User: The target is a DsrE/DsrF/TusD sulfur relay family protein from Undibacterium umbellatum.

Target sequence: MNALFILNAAPYGSELTYNGLRLAAALAKRQHNHVRVYLMGDAVNTANAHQKQLANHANLLPLLQELMGDVSGQVAACGSCMDVRGLQAEDMLGGIHRGTLEELADWSEWADKFMVF

Starting nanobody, numbered sequentially: EVQLQESGGGLVQAGGSLRLSCAASGRTFSILAMGWFRQAPGKEREFVAEIWLRSGITYYADSVKGRFTISRDNAKNTVYLQMNSLKPEDTAVYYCAAIDRYRGGYAYWGQGTQVTVSS

Backbone model:
Amino acid sequence: MNALFILNAAPYGSELTYNGLRLAAALAKRQHNHVRVYLMGDAVNTANAHQKQLANHANLLPLLQELMGDVSGQVAACGSCMDVRGLQAEDMLGGIHRGTLEELADWSEWADKFMVF
Amino acid sequence: EVQLQESGGGLVQAGGSLRLSCAASGRTFSILAMGWFRQAPGKEREFVAEIWLRSGITYYADSVKGRFTISRDNAKNTVYLQMNSLKPEDTAVYYCAAIDRYRGGYAYWGQGTQVTVSS
């Protein structure tokens, strides 16, 4: 199964991006599943490598790292969404690339299922 | 079905260049992306490069960025891997593979072509 996750919600103050990443990670662990994650809007902040772990708070970076750990898992962050938020490529977790709308269209044609959070 | 045929492998000295080709035939209209993988003796098969045929968007493994370039000729249903600044560590069997609209992941694979980089 080819699954595309489009995440819009901010990484904190909402559970949407957290729950999207949890489902993406769970699907990626199953045989014959291929998972791609596209971060849009405030969700691009999820991939900021400068985030600090706070006690008793969920850390979304390990979920992203898990998804990038194999050839079938890819994570992209919307480039214009990064720009308006002052995020540069060097601010982002390694393995996450600057994406375009044309790339999202490619991934949308690839997907058997896609989910928006 | 789709068939993939690699060509262009061979022996080359370190620092040299080689160009691999992969021609697709059969029901090629369903192919969304094509890519290259390699497998060295005693190692797992690893991703090298991928190109999406409609957009031309490319992806590379970190180990080959800046040295390898994937390109396409959609009229010929062919993708190319230009390999520059070759190192002995690039020695492997190189496989062409294709992502199909109707099947998960890389559904079609070529038989492979040997690339040997001597010091």

All structures and outcomes here are computed predictions, not measurements.

The first candidate changes the binder by L32P, I57P and G105S. Leu32 touches target Trp110, Ile57 meets target Glu102 and Glu103, and Gly105's backbone hydrogen-bonds to target His34. Help or hindrance?

Reply: A large predicted hindrance, with no reliable placement on the target. The prolines may distort CDR1 and CDR2.

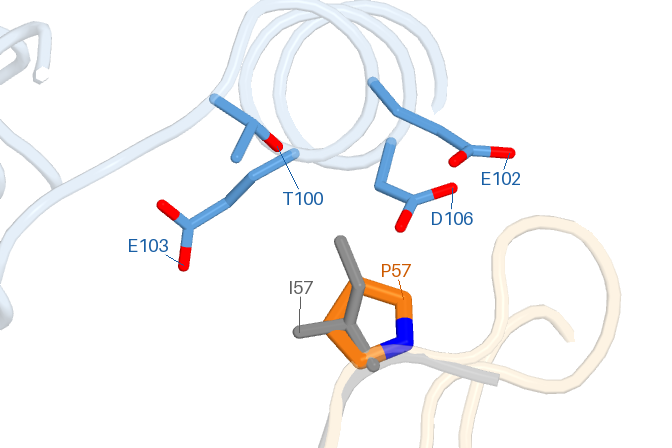
I57P overlaid on the earlier pose near target Glu102 and Glu103, with old side chains gray, new ones orange and target residues blue. The close-ups each come from a single predicted structure, whose polar contacts are dashed; the discussion ignores those that don't recur across predictions.

User: What do I57Y and I99L do to affinity? Ile57 lies against the target's glutamates, and Ile99 grazes target Arg36 and Trp110.

Reply: They sharply reduce predicted affinity, leaving the pose uncertain. Tyrosine may be too bulky, though either change could be responsible.

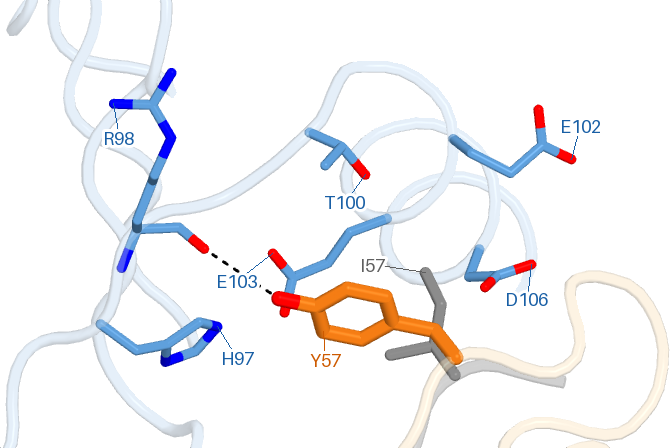
I57Y near target Glu102 and Glu103.

User: Do S55G, Y59L and G104Y qualify as an improvement? Ser55 hydrogen-bonds to target Asp106, Tyr59 to target Glu103, and Gly104 brushes target Asn2 and His34.

Reply: They don't; predicted binding falls steeply, with no dependable pose. Removing the hydroxyls plausibly costs hydrogen bonds to this acidic helix.

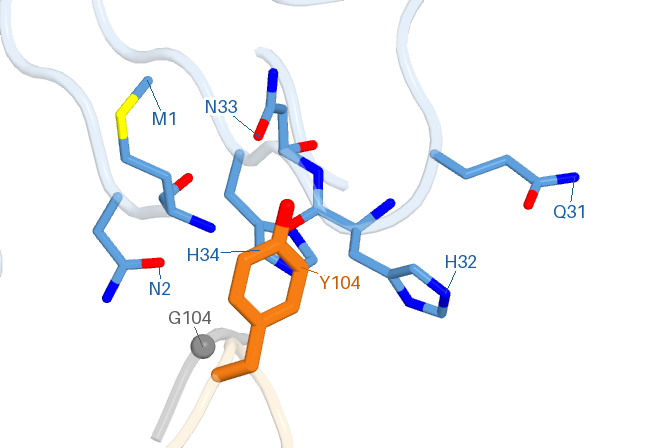
G104Y overlaid on the earlier pose near target Asn2 and His34.

User: Is affinity gained or lost with L32T, R54G and Y59I? Leu32 touches target Trp110, Arg54 forms a salt bridge with target Glu109, and Tyr59 contacts target His97 and Glu103.

Reply: Much is lost in the prediction, and the docking is unclear. Glycine cannot pair with an acid, and isoleucine lacks tyrosine's hydroxyl.

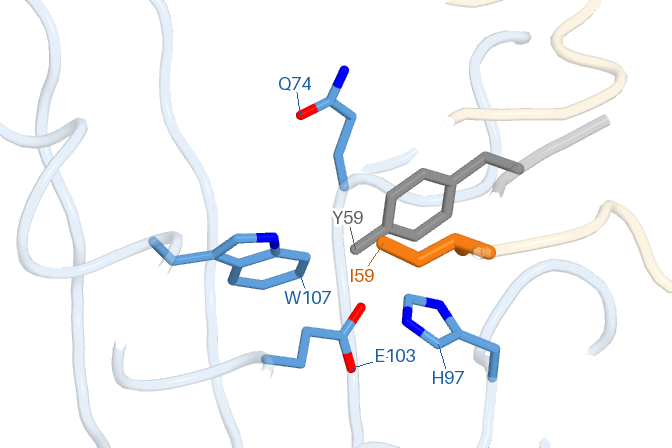
Y59I near target His97, Glu103 and Trp107.

User: Do I57V and Y59P make a weaker binder? Both original residues contact target Glu103.

Reply: Yes, much weaker as modelled, without a settled pose. Proline may disrupt the strand while also removing tyrosine's contacts.

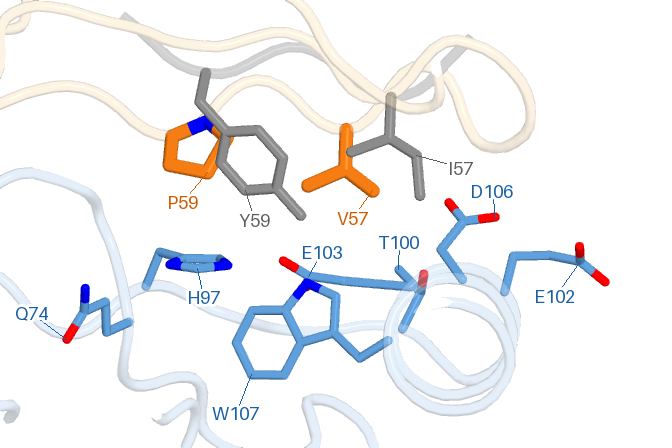
I57V and Y59P near target Glu102, Glu103 and Trp107.

User: Stronger or weaker with L32W, W52Y and I57H? Leu32 touches target Trp110, Trp52 rests against target Asp106, Trp107 and Trp110, and Ile57 meets the target's glutamates.

Reply: Far weaker, by prediction, with no trustworthy arrangement. A tryptophan at 32 might crowd its neighbors, but its effect isn't separable.

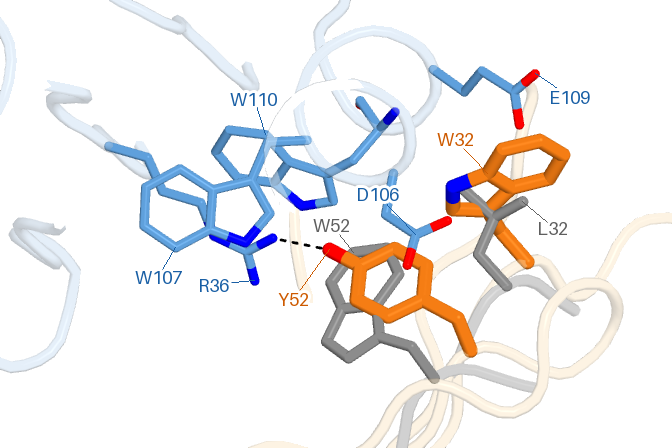
W52Y and L32W near target Trp107 and Trp110.

User: What's the verdict on R54Y, S55R and I57L? The original residues contact target Glu109, Asp106 and Glu103, respectively.

Reply: A major predicted hindrance, and the pose is unresolved. Arginine at 55 apparently cannot compensate for the lost charge at 54, or may not fit.

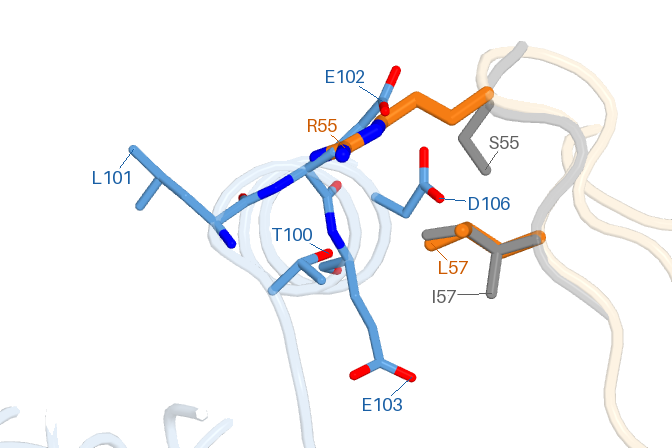
I57L and S55R overlaid on the earlier pose near target Glu102 and Asp106.

User: How do W52F, I99V and R103P affect affinity? Trp52 contacts target Asp106, Trp107 and Trp110; Ile99 skims target Arg36 and Trp110, and Arg103 target Asn2.

Reply: They greatly raise predicted affinity, making this the current lead. The pose shifts: Phe52 keeps those partners and adds target Arg36, Val99 settles against target Trp110, and Pro103 makes no lasting contact. Binder Glu50 gains a salt bridge to target Arg36, while Leu32 trades target Trp110 for Glu109 and Gly105 loses its bond to target His34. Smaller side chains may let the target's tryptophans nestle closer, though credit belongs to the trio.

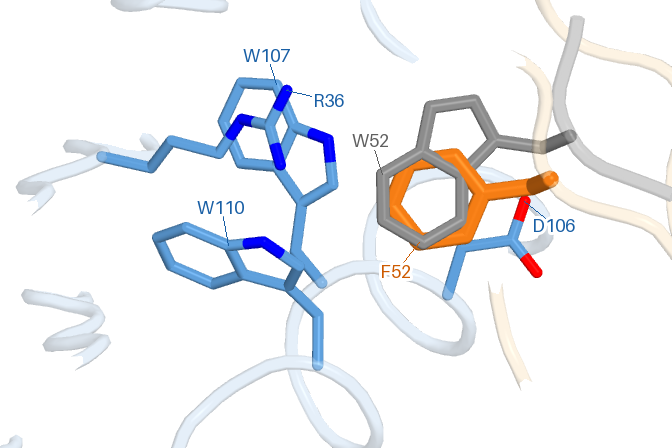
W52F near target Arg36, Asp106, Trp107 and Trp110.

User: Do I57F, Y59F and G104A improve on that lead? Ile57 touches target Glu103, Tyr59 hydrogen-bonds to target Glu103 and Trp107, and Gly104 grazes target Asp112.

Reply: No; predicted binding drops heavily, with no convincing pose. Phenylalanine keeps Tyr59's ring but lacks its hydroxyl, which may matter.

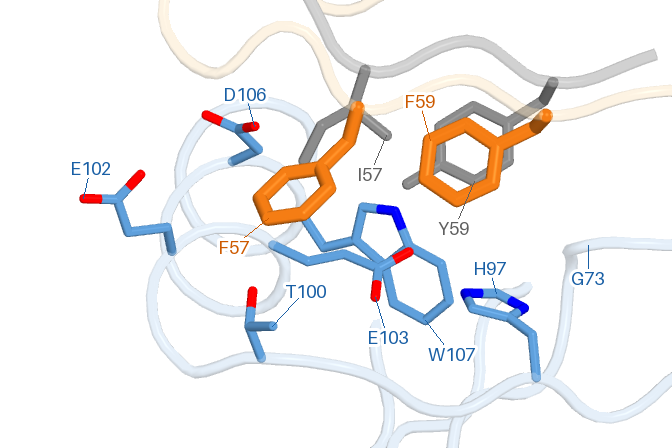
Y59F and I57F near target Glu103 and Trp107.

User: Gain or loss with F52W, Y59V and Y106R? Phe52 and Tyr59 both touch target Trp107, and binder Tyr106 leans on target His34.

Reply: A large predicted loss, leaving the placement doubtful. Tryptophan may crowd the shifted interface, and valine cannot replace Tyr59's bonds.

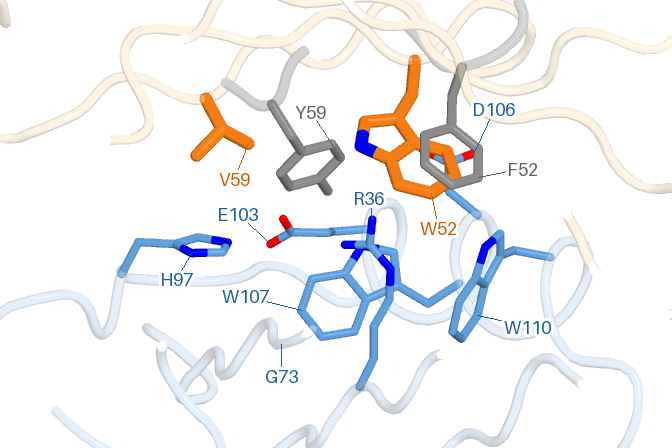
F52W and Y59V near target Trp107 and Trp110.

User: Do E50L and Y106E weaken binding? Glu50 pairs with target Arg36, and Tyr106 contacts target His34.

Reply: Yes, greatly in the prediction, and no clear pose emerges. Leucine probably leaves the target's arginine without its countercharge.

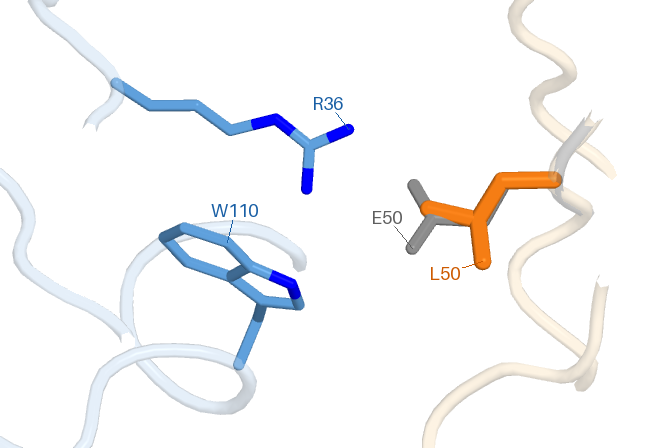
E50L overlaid on the earlier pose near target Arg36 and Trp110.

User: Stronger or weaker with F52D and G105L? Phe52 sits against target Arg36, Asp106, Trp107 and Trp110; Gly105's backbone bonds to target Asp112.

Reply: Much weaker as computed, with no credible docking. Aspartate likely suits neither the target's tryptophans nor its like-charged Asp106.

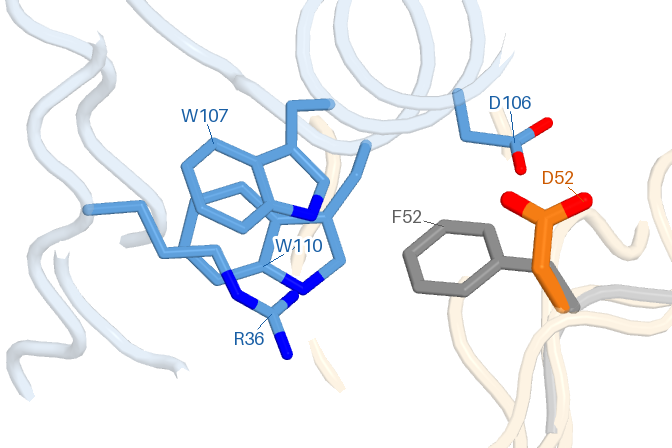
F52D overlaid on the earlier pose near target Asp106, Trp107 and Trp110.

User: Do L32I and S55H help or hinder? Leu32 touches target Glu109; Ser55 touches target Glu102 and hydrogen-bonds to target Asp106.

Reply: They help predicted binding, and this becomes the current lead. Ile32 reaches both Glu109 and Trp110 on the target, while His55 hydrogen-bonds to target Glu102. Binder Glu44 and Glu50 gain hydrogen bonds to target Gln31 and Trp110, respectively. Some contacts go, including Phe52's with target Arg36 and Ile57's with target Glu103. Isoleucine's branching and histidine's reach may both improve the fit.

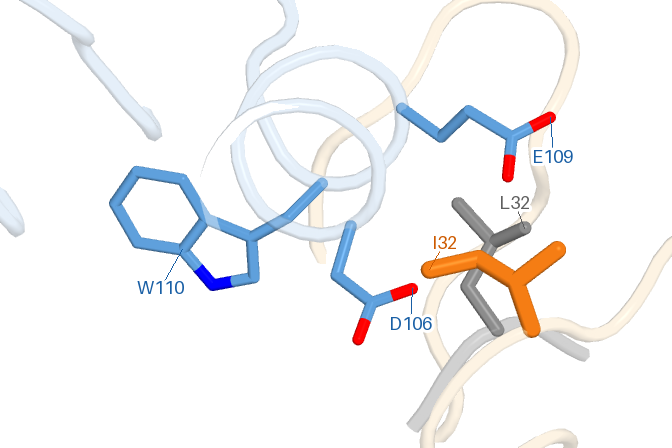
L32I near target Glu109 and Trp110.

User: What do E50Q, Y59R and Y106Q do to affinity? Glu50 bonds to target Arg36 and Trp110, Tyr59 to target Glu103 and Trp107, and Tyr106 brushes target Asn2 and Trp110.

Reply: They reduce predicted affinity severely, with the pose left uncertain. Glutamine resembles glutamate but cannot form its salt bridge, one possible cause.

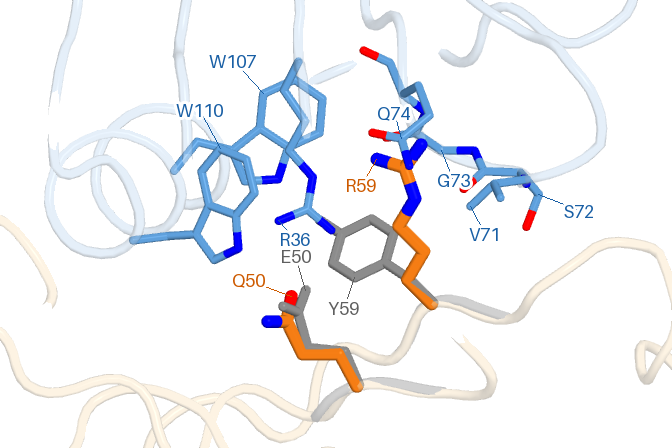
Y59R and E50Q overlaid on the earlier pose near target Arg36, Trp107 and Trp110.

User: Do H55S, I57S and V99I qualify as an improvement? His55 bonds to target Glu102, Ile57 grazes target Asp106, and Val99 touches target Trp110.

Reply: They don't; predicted binding plunges, without a reliable pose. Reverting 55 and 99 may undo earlier gains; Ile57's faint contact explains little.

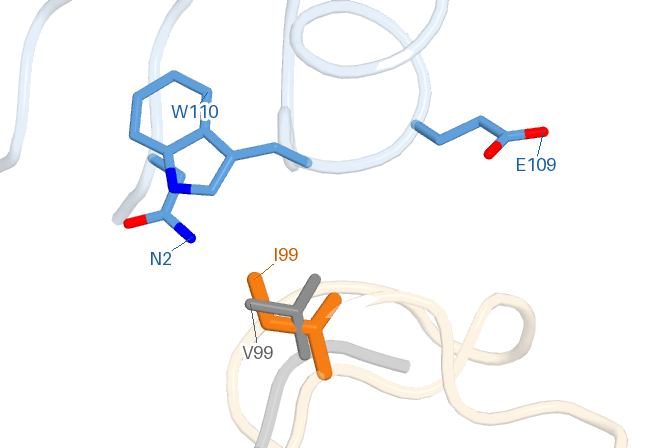
V99I near target Glu109 and Trp110.

User: Is affinity gained or lost with R54H and Y59R? Arg54 now pairs with target Glu102, while Tyr59 lies against target Gly73 and Trp107 and bonds to target Glu103.

Reply: The prediction shows a heavy loss and no definite placement. Histidine is shorter and mostly neutral, and arginine probably cannot mimic tyrosine's ring.

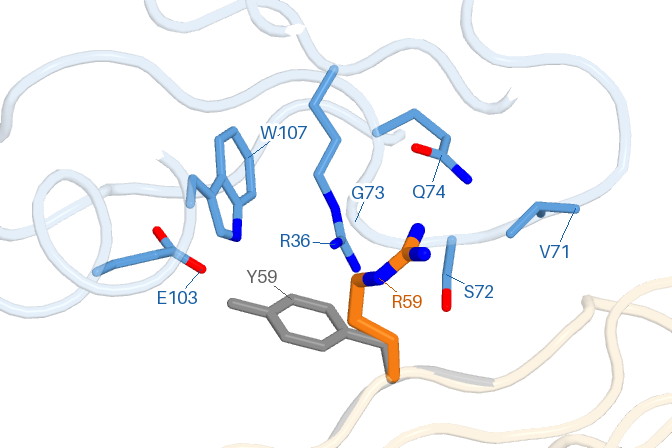
Y59R overlaid on the earlier pose near target Gly73, Glu103 and Trp107.

User: Which design is best overall, and what does this target want?

Reply: The best carries L32I, W52F, S55H, I99V and R103P, and is predicted to bind far better than the start.

Final sequence: EVQLQESGGGLVQAGGSLRLSCAASGRTFSIIAMGWFRQAPGKEREFVAEIFLRHGITYYADSVKGRFTISRDNAKNTVYLQMNSLKPEDTAVYYCAAVDRYPGGYAYWGQGTQVTVSS

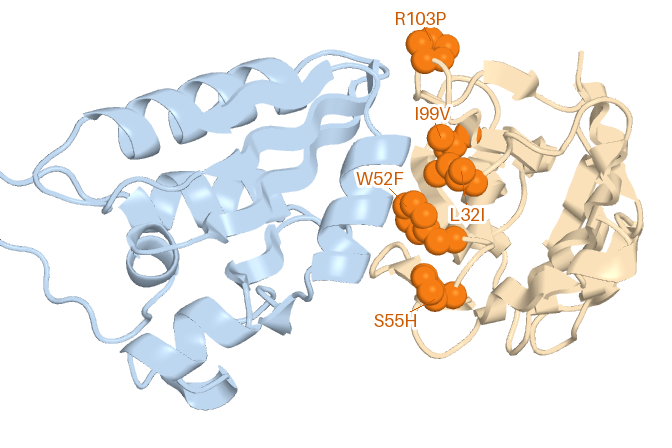
The whole final complex, with the target pale blue, the binder pale orange and changed side chains as orange spheres.

The predictions favor moderately sized hydrophobic side chains around target Trp107 and Trp110, here Ile32, Phe52 and Val99. They favor polar partners alongside: Glu50 for target Arg36, Arg54 and His55 for target Glu102, Arg101 for target Glu109, and Tyr59 for target Glu103 and Trp107. Binder Phe37 and Phe47 cover target His34 and Val71, while the backbones of Tyr60, Asp62 and Gly105 bond to target Ser72, Asp70 and Trp110.

The predictions argue against removing the charge at 50 or 54, placing an acid at 52, or replacing Ile57 or Tyr59. Every candidate altering those last two fares far worse, but changes always come in groups, so each position's preference remains an inference.